The starting design is a 69-residue minibinder that lays two helices against its target, an alkylmercury lyase from Sulfolobaceae.

Target sequence: MSEEILNKITSHRPTNFKIIEQDSKEIYVYCALDVLLYAALTCNDIIVETTLSGENTRFKLDANSELILSFINPHDAEKLPPSYNTPSTICPYSRFFTNLEEFESWRNTLPEEIRHLVIPISVKEALFIIKRYVISSLDNG

Starting binder sequence: QHRRRGGSKAEQRALKIRIKRLMILIMRRVKKDRKDDDDDDDDDERIKRILAFALFIAFKLFFLFVNDQ

Predicted starting complex, target first:
């Protein structure tokens, strides 16, 4: 399952989410969630290059990160217009932010019908959840 | 009778089933940890956020395995 997931989140085309591995190999993924999944599934601290605070930024991602991750609350996903229910339209709402203030500023730019569907989580907590609940369930629990 | 495609379509159906089972397992583990750890009402918002994020991961994987892009 883990290899299948890594293959599915990896893009063959450049994206706004570049991962730079220890041997300088460059991997592209589709969103901020995929960056976390990649880090957790490979058990590696990684270097990420993506938009942060409006600029293309390169930073190290690890368990001590102070960053914020956004995502769409799936309990309300059926409230999205049909054009927003596909993978290509929900990935733009999973991004990194330096703090909650920057997340809120960005969320306020979204259309009102989707603004309340997007919620934040710390990268620290997101990585913990992935490792404790997602990865352990992939390996037969 | 439904038209069948090659192995990639059957593979996608098998992956959908595995993803749905993953969602169920995650929800059961989160509920178990809540019961074993604490039944304080102050933790309900944290548990809701954990479930939302875990389910978002499952939805993302489900859509990736269903859709070619």
């Amino acid at each position: 399952m883990s290899e299948e997931i890594l293959n599915k989140i990896t893009s063959h085309r450049p994206t706004n989410f570049k991962i730079i591995e220890q041997d300088s190999k460059e991997i592209y993924v589709y969103c901020a969630l995929d960056v976390l999944l990649y880090a957790a599934l490979t058990c590696n601290d990684i270097i990420v290059e993506t938009t942060l605070s409006g600029e293309n930024t390169r930073f190290k991602l690890d368990a001590n990160s102070e960053l914020i991750l956004s995502f769409i609350n799936p309990h309300d996903a059926e409230k999205l217009p049909p054009s927003y229910n596909t993978p290509s339209t929900i990935c733009p709402y999973s991004r990194f932010f330096t703090n909650l203030e920057e997340f809120e500023s960005w969320r306020n730019t979204l259309p009102e019908e989707i603004r309340h569907l997007v919620i934040p989580i710390s990268v620290k907590e997101a990585l913990f959840i992935i490792k404790r609940y997602v990865i352990s369930s992939l390996d037969n629990g | 009778q439904h038209r069948r495609r090659g192995g990639s379509k059957a593979e996608q159906r098998a992956l959908k089933i595995r993803i749905k089972r993953l969602m169920i397992l995650i929800m059961r583990r989160v509920k178990k940890d809540r019961k074993d750890d604490d039944d304080d009402d102050d933790d309900d918002e944290r548990i809701k956020r954990i479930l939302a994020f875990a389910l978002f991961i499952a939805f993302k994987l489900f859509f990736l395995f269903v859709n070619d892009q």

Every structure and every effect on binding described here is computed, not measured, and comes from how a structure prediction model rates the interface.

The binder's second helix supplies most of the contacts. Its F53, F56 and I57 cover a hydrophobic target surface that includes L33, F71 and I130, while its R46 and R49 form salt bridges with target E125, and its K60 with target D34. On the first helix, binder I26, R29, V30 and D33 gather around target Y133. Each candidate is made from the running best, initially this design, and compared with it.

What does L25R do on the binder's first helix? The modelled interface improves. The leucine only grazes target S137, whereas the longer arginine donates a hydrogen bond to that residue's backbone and rests against target N140. This polar edge of the target seems to suit a side chain with reach and a hydrogen-bonding tip. L25R is carried forward.

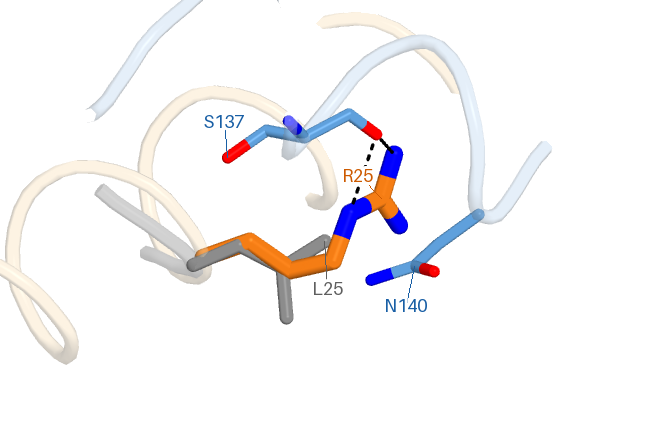
L25R beside target S137 and N140, with the old side chain in gray, the new one in orange and target residues in blue. Throughout, dashed lines are the polar contacts of just the one model drawn; some don't hold up in repeat predictions, and the text doesn't count them.

How does I26A, at the next position, fare? It ranks lower and is dropped. The isoleucine lies against target Y133 and V134, and alanine probably lacks the bulk to cover that hydrophobic patch. The alanine cannot be placed reliably in the model, so this explanation is tentative.

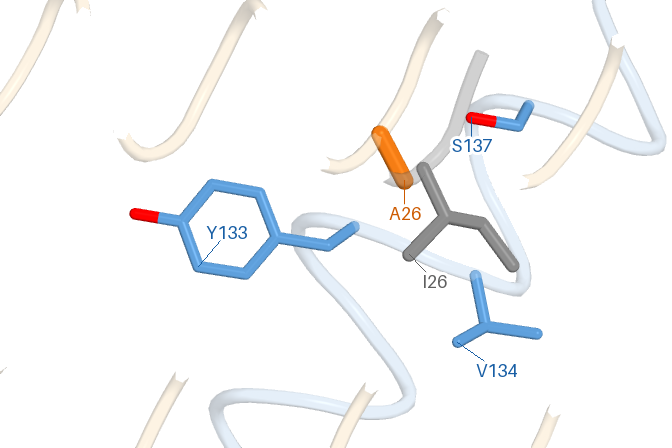
I26A with target Y133, V134 and S137.

What happens when L55K puts a charge on the second helix? The substitution is predicted to be harmless, but brings no gain and is not kept. Leucine and lysine both touch target P74. Plausibly, the hydrocarbon stem of lysine stands in for leucine while its charged end stays in water.

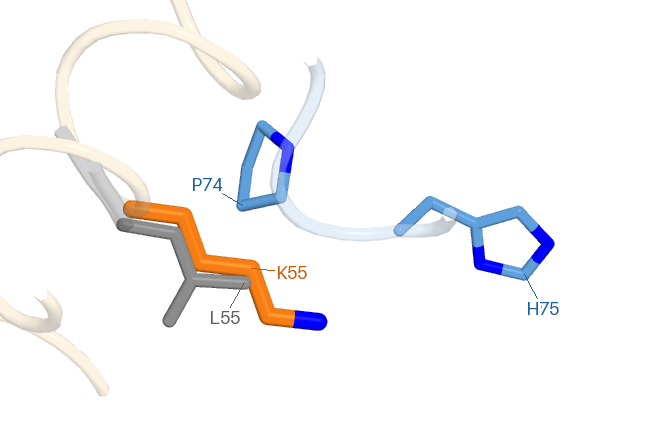
L55K next to target P74 and H75.

How does D33E/R46Y, with a substitution on each helix, compare? It is inferior by the score, and neither change is retained. Glutamate preserves the aspartate's salt bridge to target R132, along with its hydrogen bond and contact with target Y133. Tyrosine at binder position 46 still meets target E125 but cannot form the arginine's salt bridge. That lost charge pair is a likely cost, although the two substitutions are not tested separately.

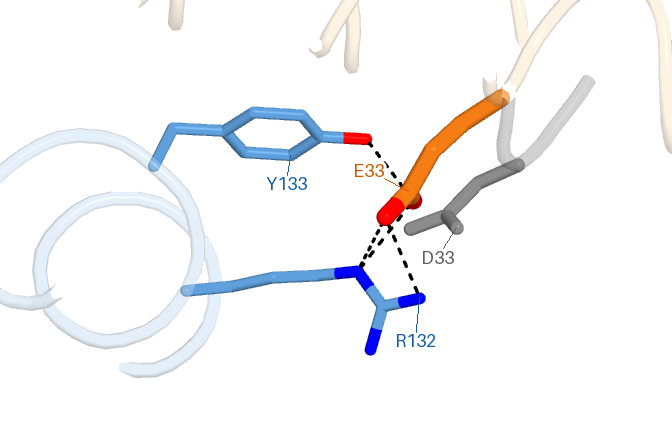
D33E with target R132 and Y133.

What follows from R25N/A54W? The modelled interface deteriorates, and the running best stands. This candidate gives up the arginine that reaches the backbone of target S137 and puts a very large ring where alanine just brushes target I129. Asparagine may be too short and tryptophan too bulky, but the placement of both is uncertain, so the contacts cannot settle the cause.

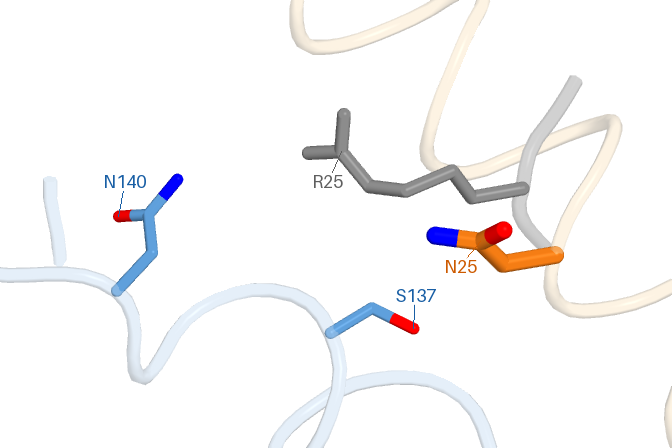
R25N alongside target S137 and N140.

Where does A54V/I57V, which places two valines on the second helix, rank? It comes out about level and is not adopted. Valine at binder position 54 still only skims target I129. At position 57 it keeps the isoleucine's contacts with target L33 and V134. Binder F53 loses touch with target L69, but the hydrophobic face otherwise changes little, which fits the outcome.

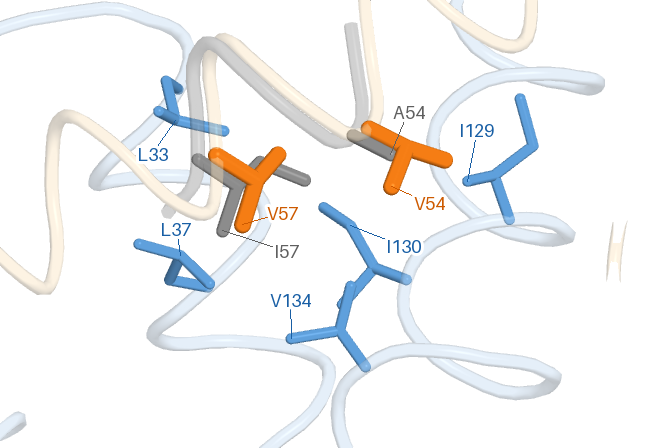
A54V and I57V among target L33, L37, I129, I130 and V134.

And what of A54I/K60H, on the same helix? This candidate ranks higher and becomes the running best. Isoleucine makes real contact with target I129 and Y133, apparently spanning a gap that alanine and valine leave open. Histidine stays against target L33, gives up target C91, and replaces the lysine's salt bridge to target D34 with a hydrogen bond and close contact. Binder L64 also reaches target I9. Either substitution, or both, could account for the gain.

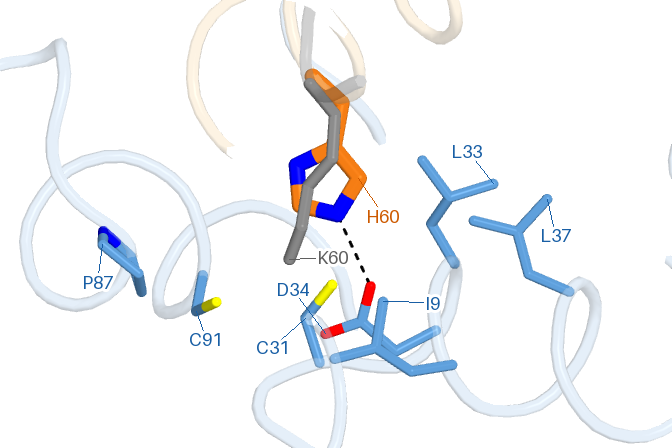
K60H with nearby target residues, including L33, D34 and C91.

What is the effect of I50V/F53R? The modelled interface deteriorates sharply, and the pair is discarded. Binder F53 normally nestles among target L33, L69, F71, I121, A126, I129 and I130. Arginine retains only I121 from that pocket and pairs with target E125 instead, while valine loses the isoleucine's hold on target I129.

The neighbors shift too: binder R46 loses its salt bridge, and binder R49 and A52 part from target I121 and F71. New contacts elsewhere, including some with target M1 and E4, do not compensate. Vacating the hydrophobic pocket is the likeliest cause, though I50V may contribute.

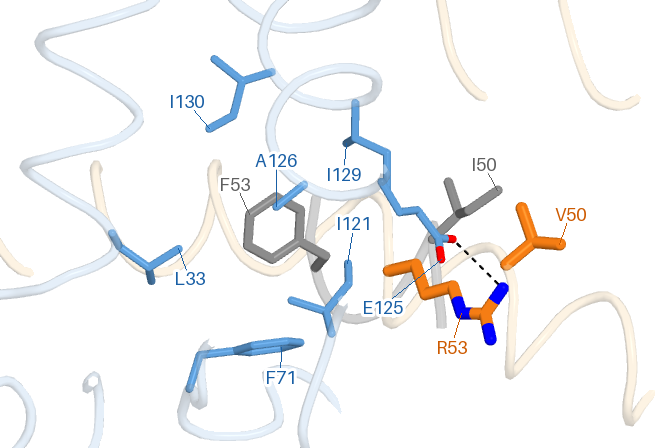
I50V and F53R among target residues including F71, I121, E125 and I129.

How does the design respond to R49S/H60V? The pair is predicted to be harmful and is left behind. Arginine leans on target I121, but serine makes only glancing contact there and with target F71 and P120. Valine keeps the histidine's contact with target L33 yet has no way to hydrogen-bond to target D34. Both losses may matter, and a new contact between binder I50 and target E125 does not offset them.

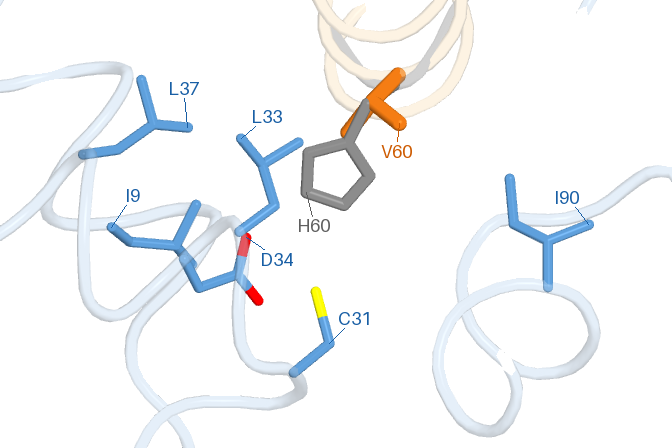
H60V with target residues including L33, D34 and L37.

What does R49F/F63L change? The ranking hardly moves, so the running best stays. Phenylalanine at binder position 49 keeps target I121 and adds target F71. Leucine at position 63 settles against target I90, which the old ring only brushes, and binder A52 shifts from target F71 to P74. Position 49 appears to accept a large side chain without a charge, unless opposing effects cancel here.

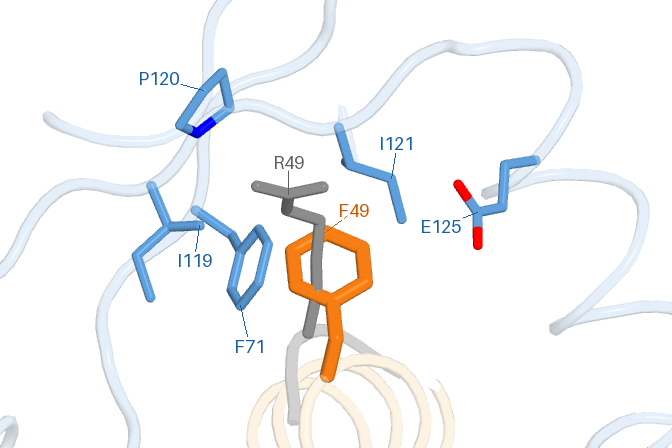
R49F near target F71, I119, P120, I121 and E125.

Back on the first helix, what comes of L22A? It ranks lower and is not kept. Leucine touches both S137 and L138 of the target, whereas alanine reaches only S137. The salt bridge from binder R18 to target E4 also disappears, as does the contact of binder L64 with target I9, although binder I26 gains target S137. The leucine's hydrophobic bulk probably helps seat this part of the helix.

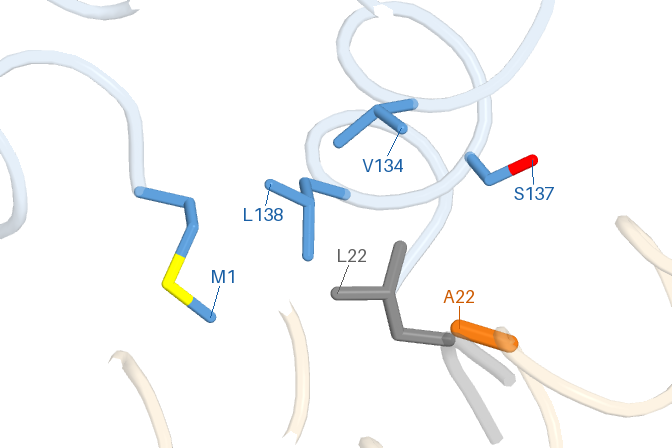
L22A with target M1, V134, S137 and L138.

How does L61F/D68K, near the binder's C-terminus, perform? It is superior by the score, and both substitutions are carried forward. Leucine contacts target I5 alone, while the larger phenylalanine extends to target L37 and V134 as well. In the binder's terminal loop, aspartate lightly touches target K8 and lysine finds no stable partner. Binder L64 loses target I9. Fuller hydrophobic packing is the more visible explanation, but an effect of the charge reversal cannot be excluded.

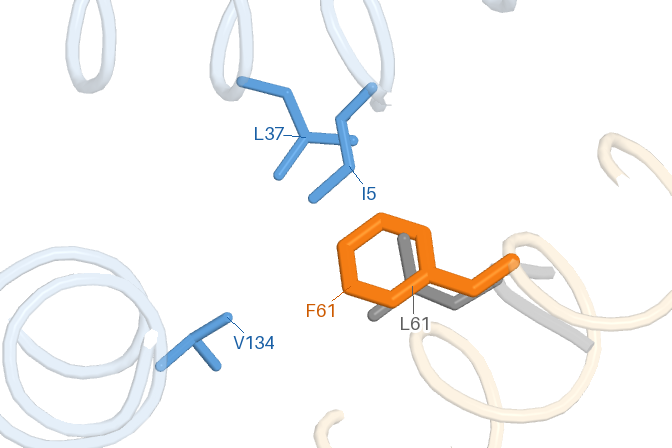
L61F among target I5, L37 and V134.

What does adding a hydroxyl through F63Y do? It is predicted to be harmless, without enough benefit to be adopted. Tyrosine keeps the ring's contact with target P87 and adds target S88. Binder K68 also gains hydrogen bonds to target K8 and Y30. Such peripheral bonds may add little because they replace similar bonds to water.

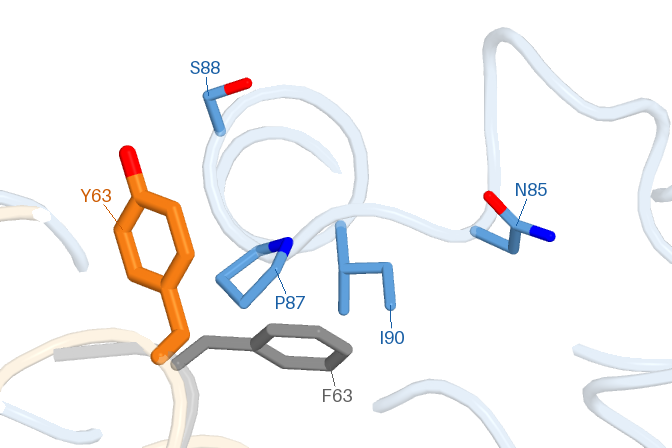
F63Y beside target N85, P87, S88 and I90.

What results from R29L/F59M? The modelled interface improves, giving a new running best. Leucine stays against target Y133 but gives up the arginine's contact and hydrogen bond with target S136. Phenylalanine at binder position 59 has no consistent partner in the preceding design, whereas methionine reaches target A77 and I90, perhaps because its flexible chain fits where a rigid ring does not. Binder F56 also trades target P74 for I72. The gain cannot be assigned to either substitution alone.

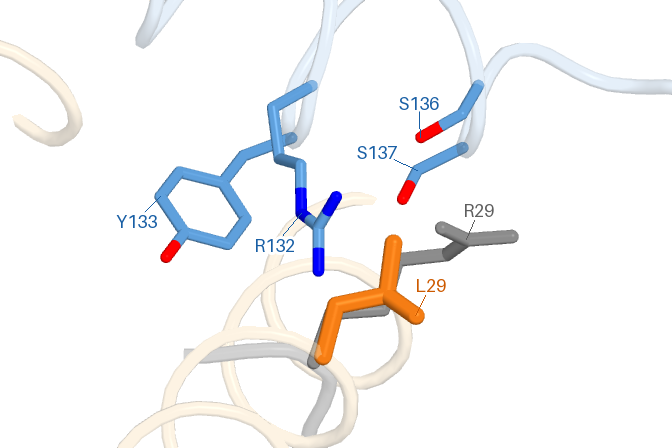
R29L with target R132, Y133, S136 and S137.

Where does A52I/F56Y leave the design? It ranks about the same and is set aside. Isoleucine touches target F71 and P74, just as alanine does, so its extra bulk finds no new partner. Tyrosine keeps target L33 and F71 while exchanging I72 for P74. Binder I57 gains target I130 and binder R49 loses target I121, suggesting that contacts are mostly redistributed.

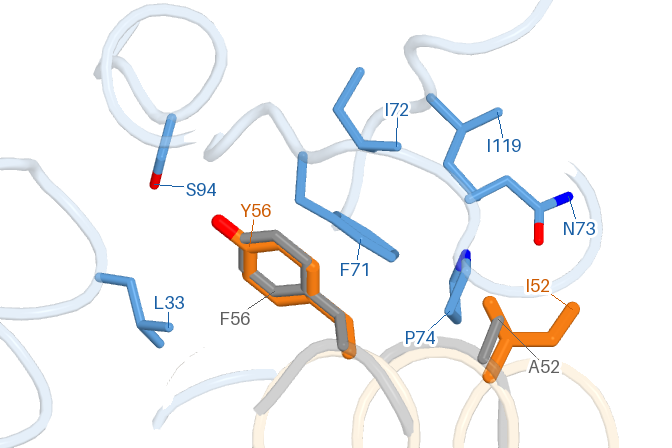
A52I and F56Y with target residues including L33, F71, I72 and P74.

How does L22K/R49H turn out? It is far inferior by the score and is rejected. Lysine abandons the leucine's contact with target L138, touches target G141 and hydrogen-bonds to the backbone of target S137, while binder R25 loses its own bond there. Binder R18 also lets go of target M1 and E4.

Histidine at binder position 49 meets target I119 and the backbone of target P120, but forfeits the arginine's contact with I121 and salt bridge to E125. The change at position 22 echoes L22A and supports a need for hydrophobic bulk there, though both substitutions may share in the large drop.

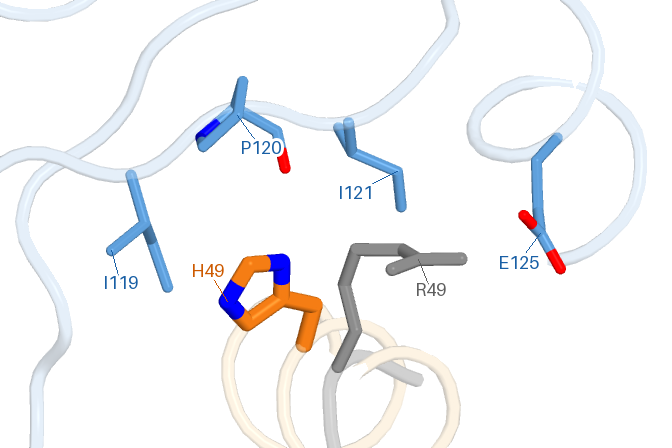
R49H beside target I119, P120, I121 and E125.

What does F56Y do by itself? The modelled interface is essentially as good as before, and the running best keeps its phenylalanine. Tyrosine preserves the contacts with target L33, F71 and I72 and adds P74, while binder Q69 meets target Y30. The shared aromatic ring seems to do the work. This also suggests that A52I has little effect in the earlier pairing.

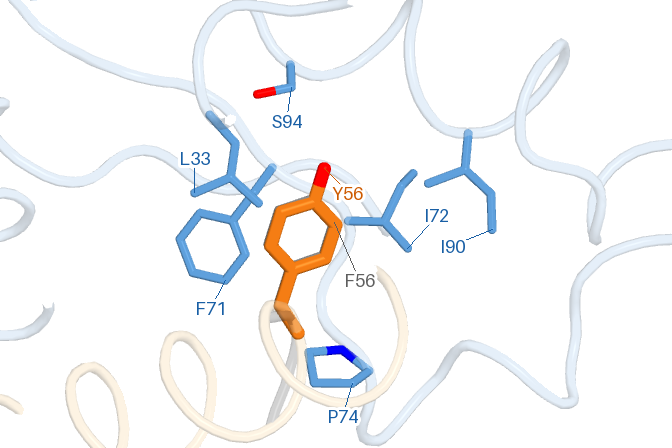
F56Y among target L33, F71, I72, P74, I90 and S94.

What is the outcome of V30R on the first helix? It is predicted to be harmful and is not retained. Both side chains lie against target Y133, so the local contacts do not explain the result. Elsewhere, binder M59 loses target A77, while binder L29 and F56 gain target R132 and P74, respectively. A compact, uncharged side chain may simply fit better here.

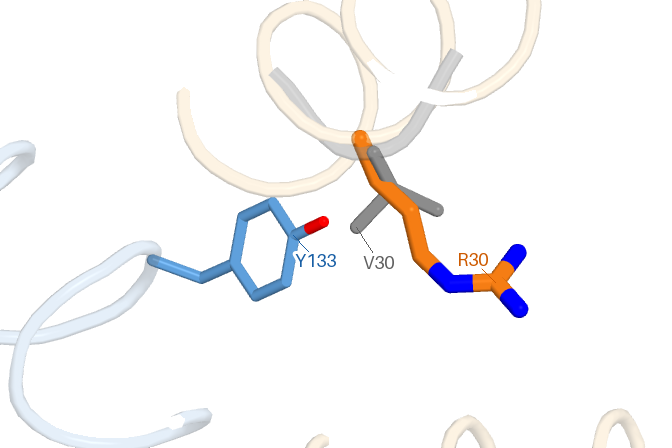
V30R next to target Y133.

The best design overall is the one produced by R29L/F59M. It carries L25R/R29L/A54I/F59M/K60H/L61F/D68K, ranks far higher than the start and has a confidently predicted interface.

Its sequence: QHRRRGGSKAEQRALKIRIKRLMIRIMRLVKKDRKDDDDDDDDDERIKRILAFILFIAMHFFFLFVNKQ

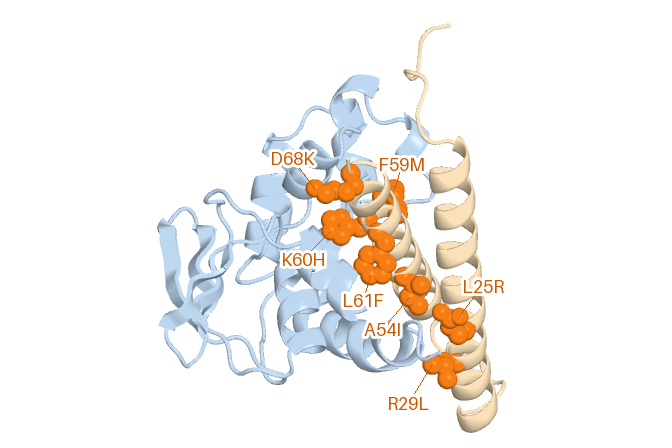
The whole final complex, with the target in pale blue, the binder in pale orange and side chains that differ from the start as orange spheres.

Against this target, the predictions favor a broad hydrophobic face on the binder's second helix. Binder F53 fills the pocket around target F71, I121 and I130, supported by phenylalanine or tyrosine at position 56 and a branched aliphatic side chain at 57. Higher-ranking candidates extend that face with binder I54 toward target I129 and Y133, binder M59 toward target A77 and I90, and binder F61 toward target I5, L37 and V134, although each arrives with a second substitution. On the first helix, the predictions favor hydrophobic side chains at binder positions 22, 26 and 30, covering target L138, V134 and Y133, and accommodate leucine at 29.

Around that face, the favored polar side chains have specific partners: binder R25 with the backbone of target S137, binder D33 with target R132 and Y133, and binder H60 with target D34. Arginines at binder positions 46 and 49 suit the area around target E125, though phenylalanine appears tolerable at 49. The changes tried at binder positions 52, 55 and 63 make little predicted difference.

The predictions argue against trimming binder L22 or I26 to alanine and against arginine at position 30. With the caution due to paired substitutions, they also disfavor tryptophan at 54, shorter polar side chains at 25 or 49, and loss of the charge at 46 or the hydrogen bond at 60. The steepest predicted losses come in candidates that put a charged side chain in place of binder F53 or L22.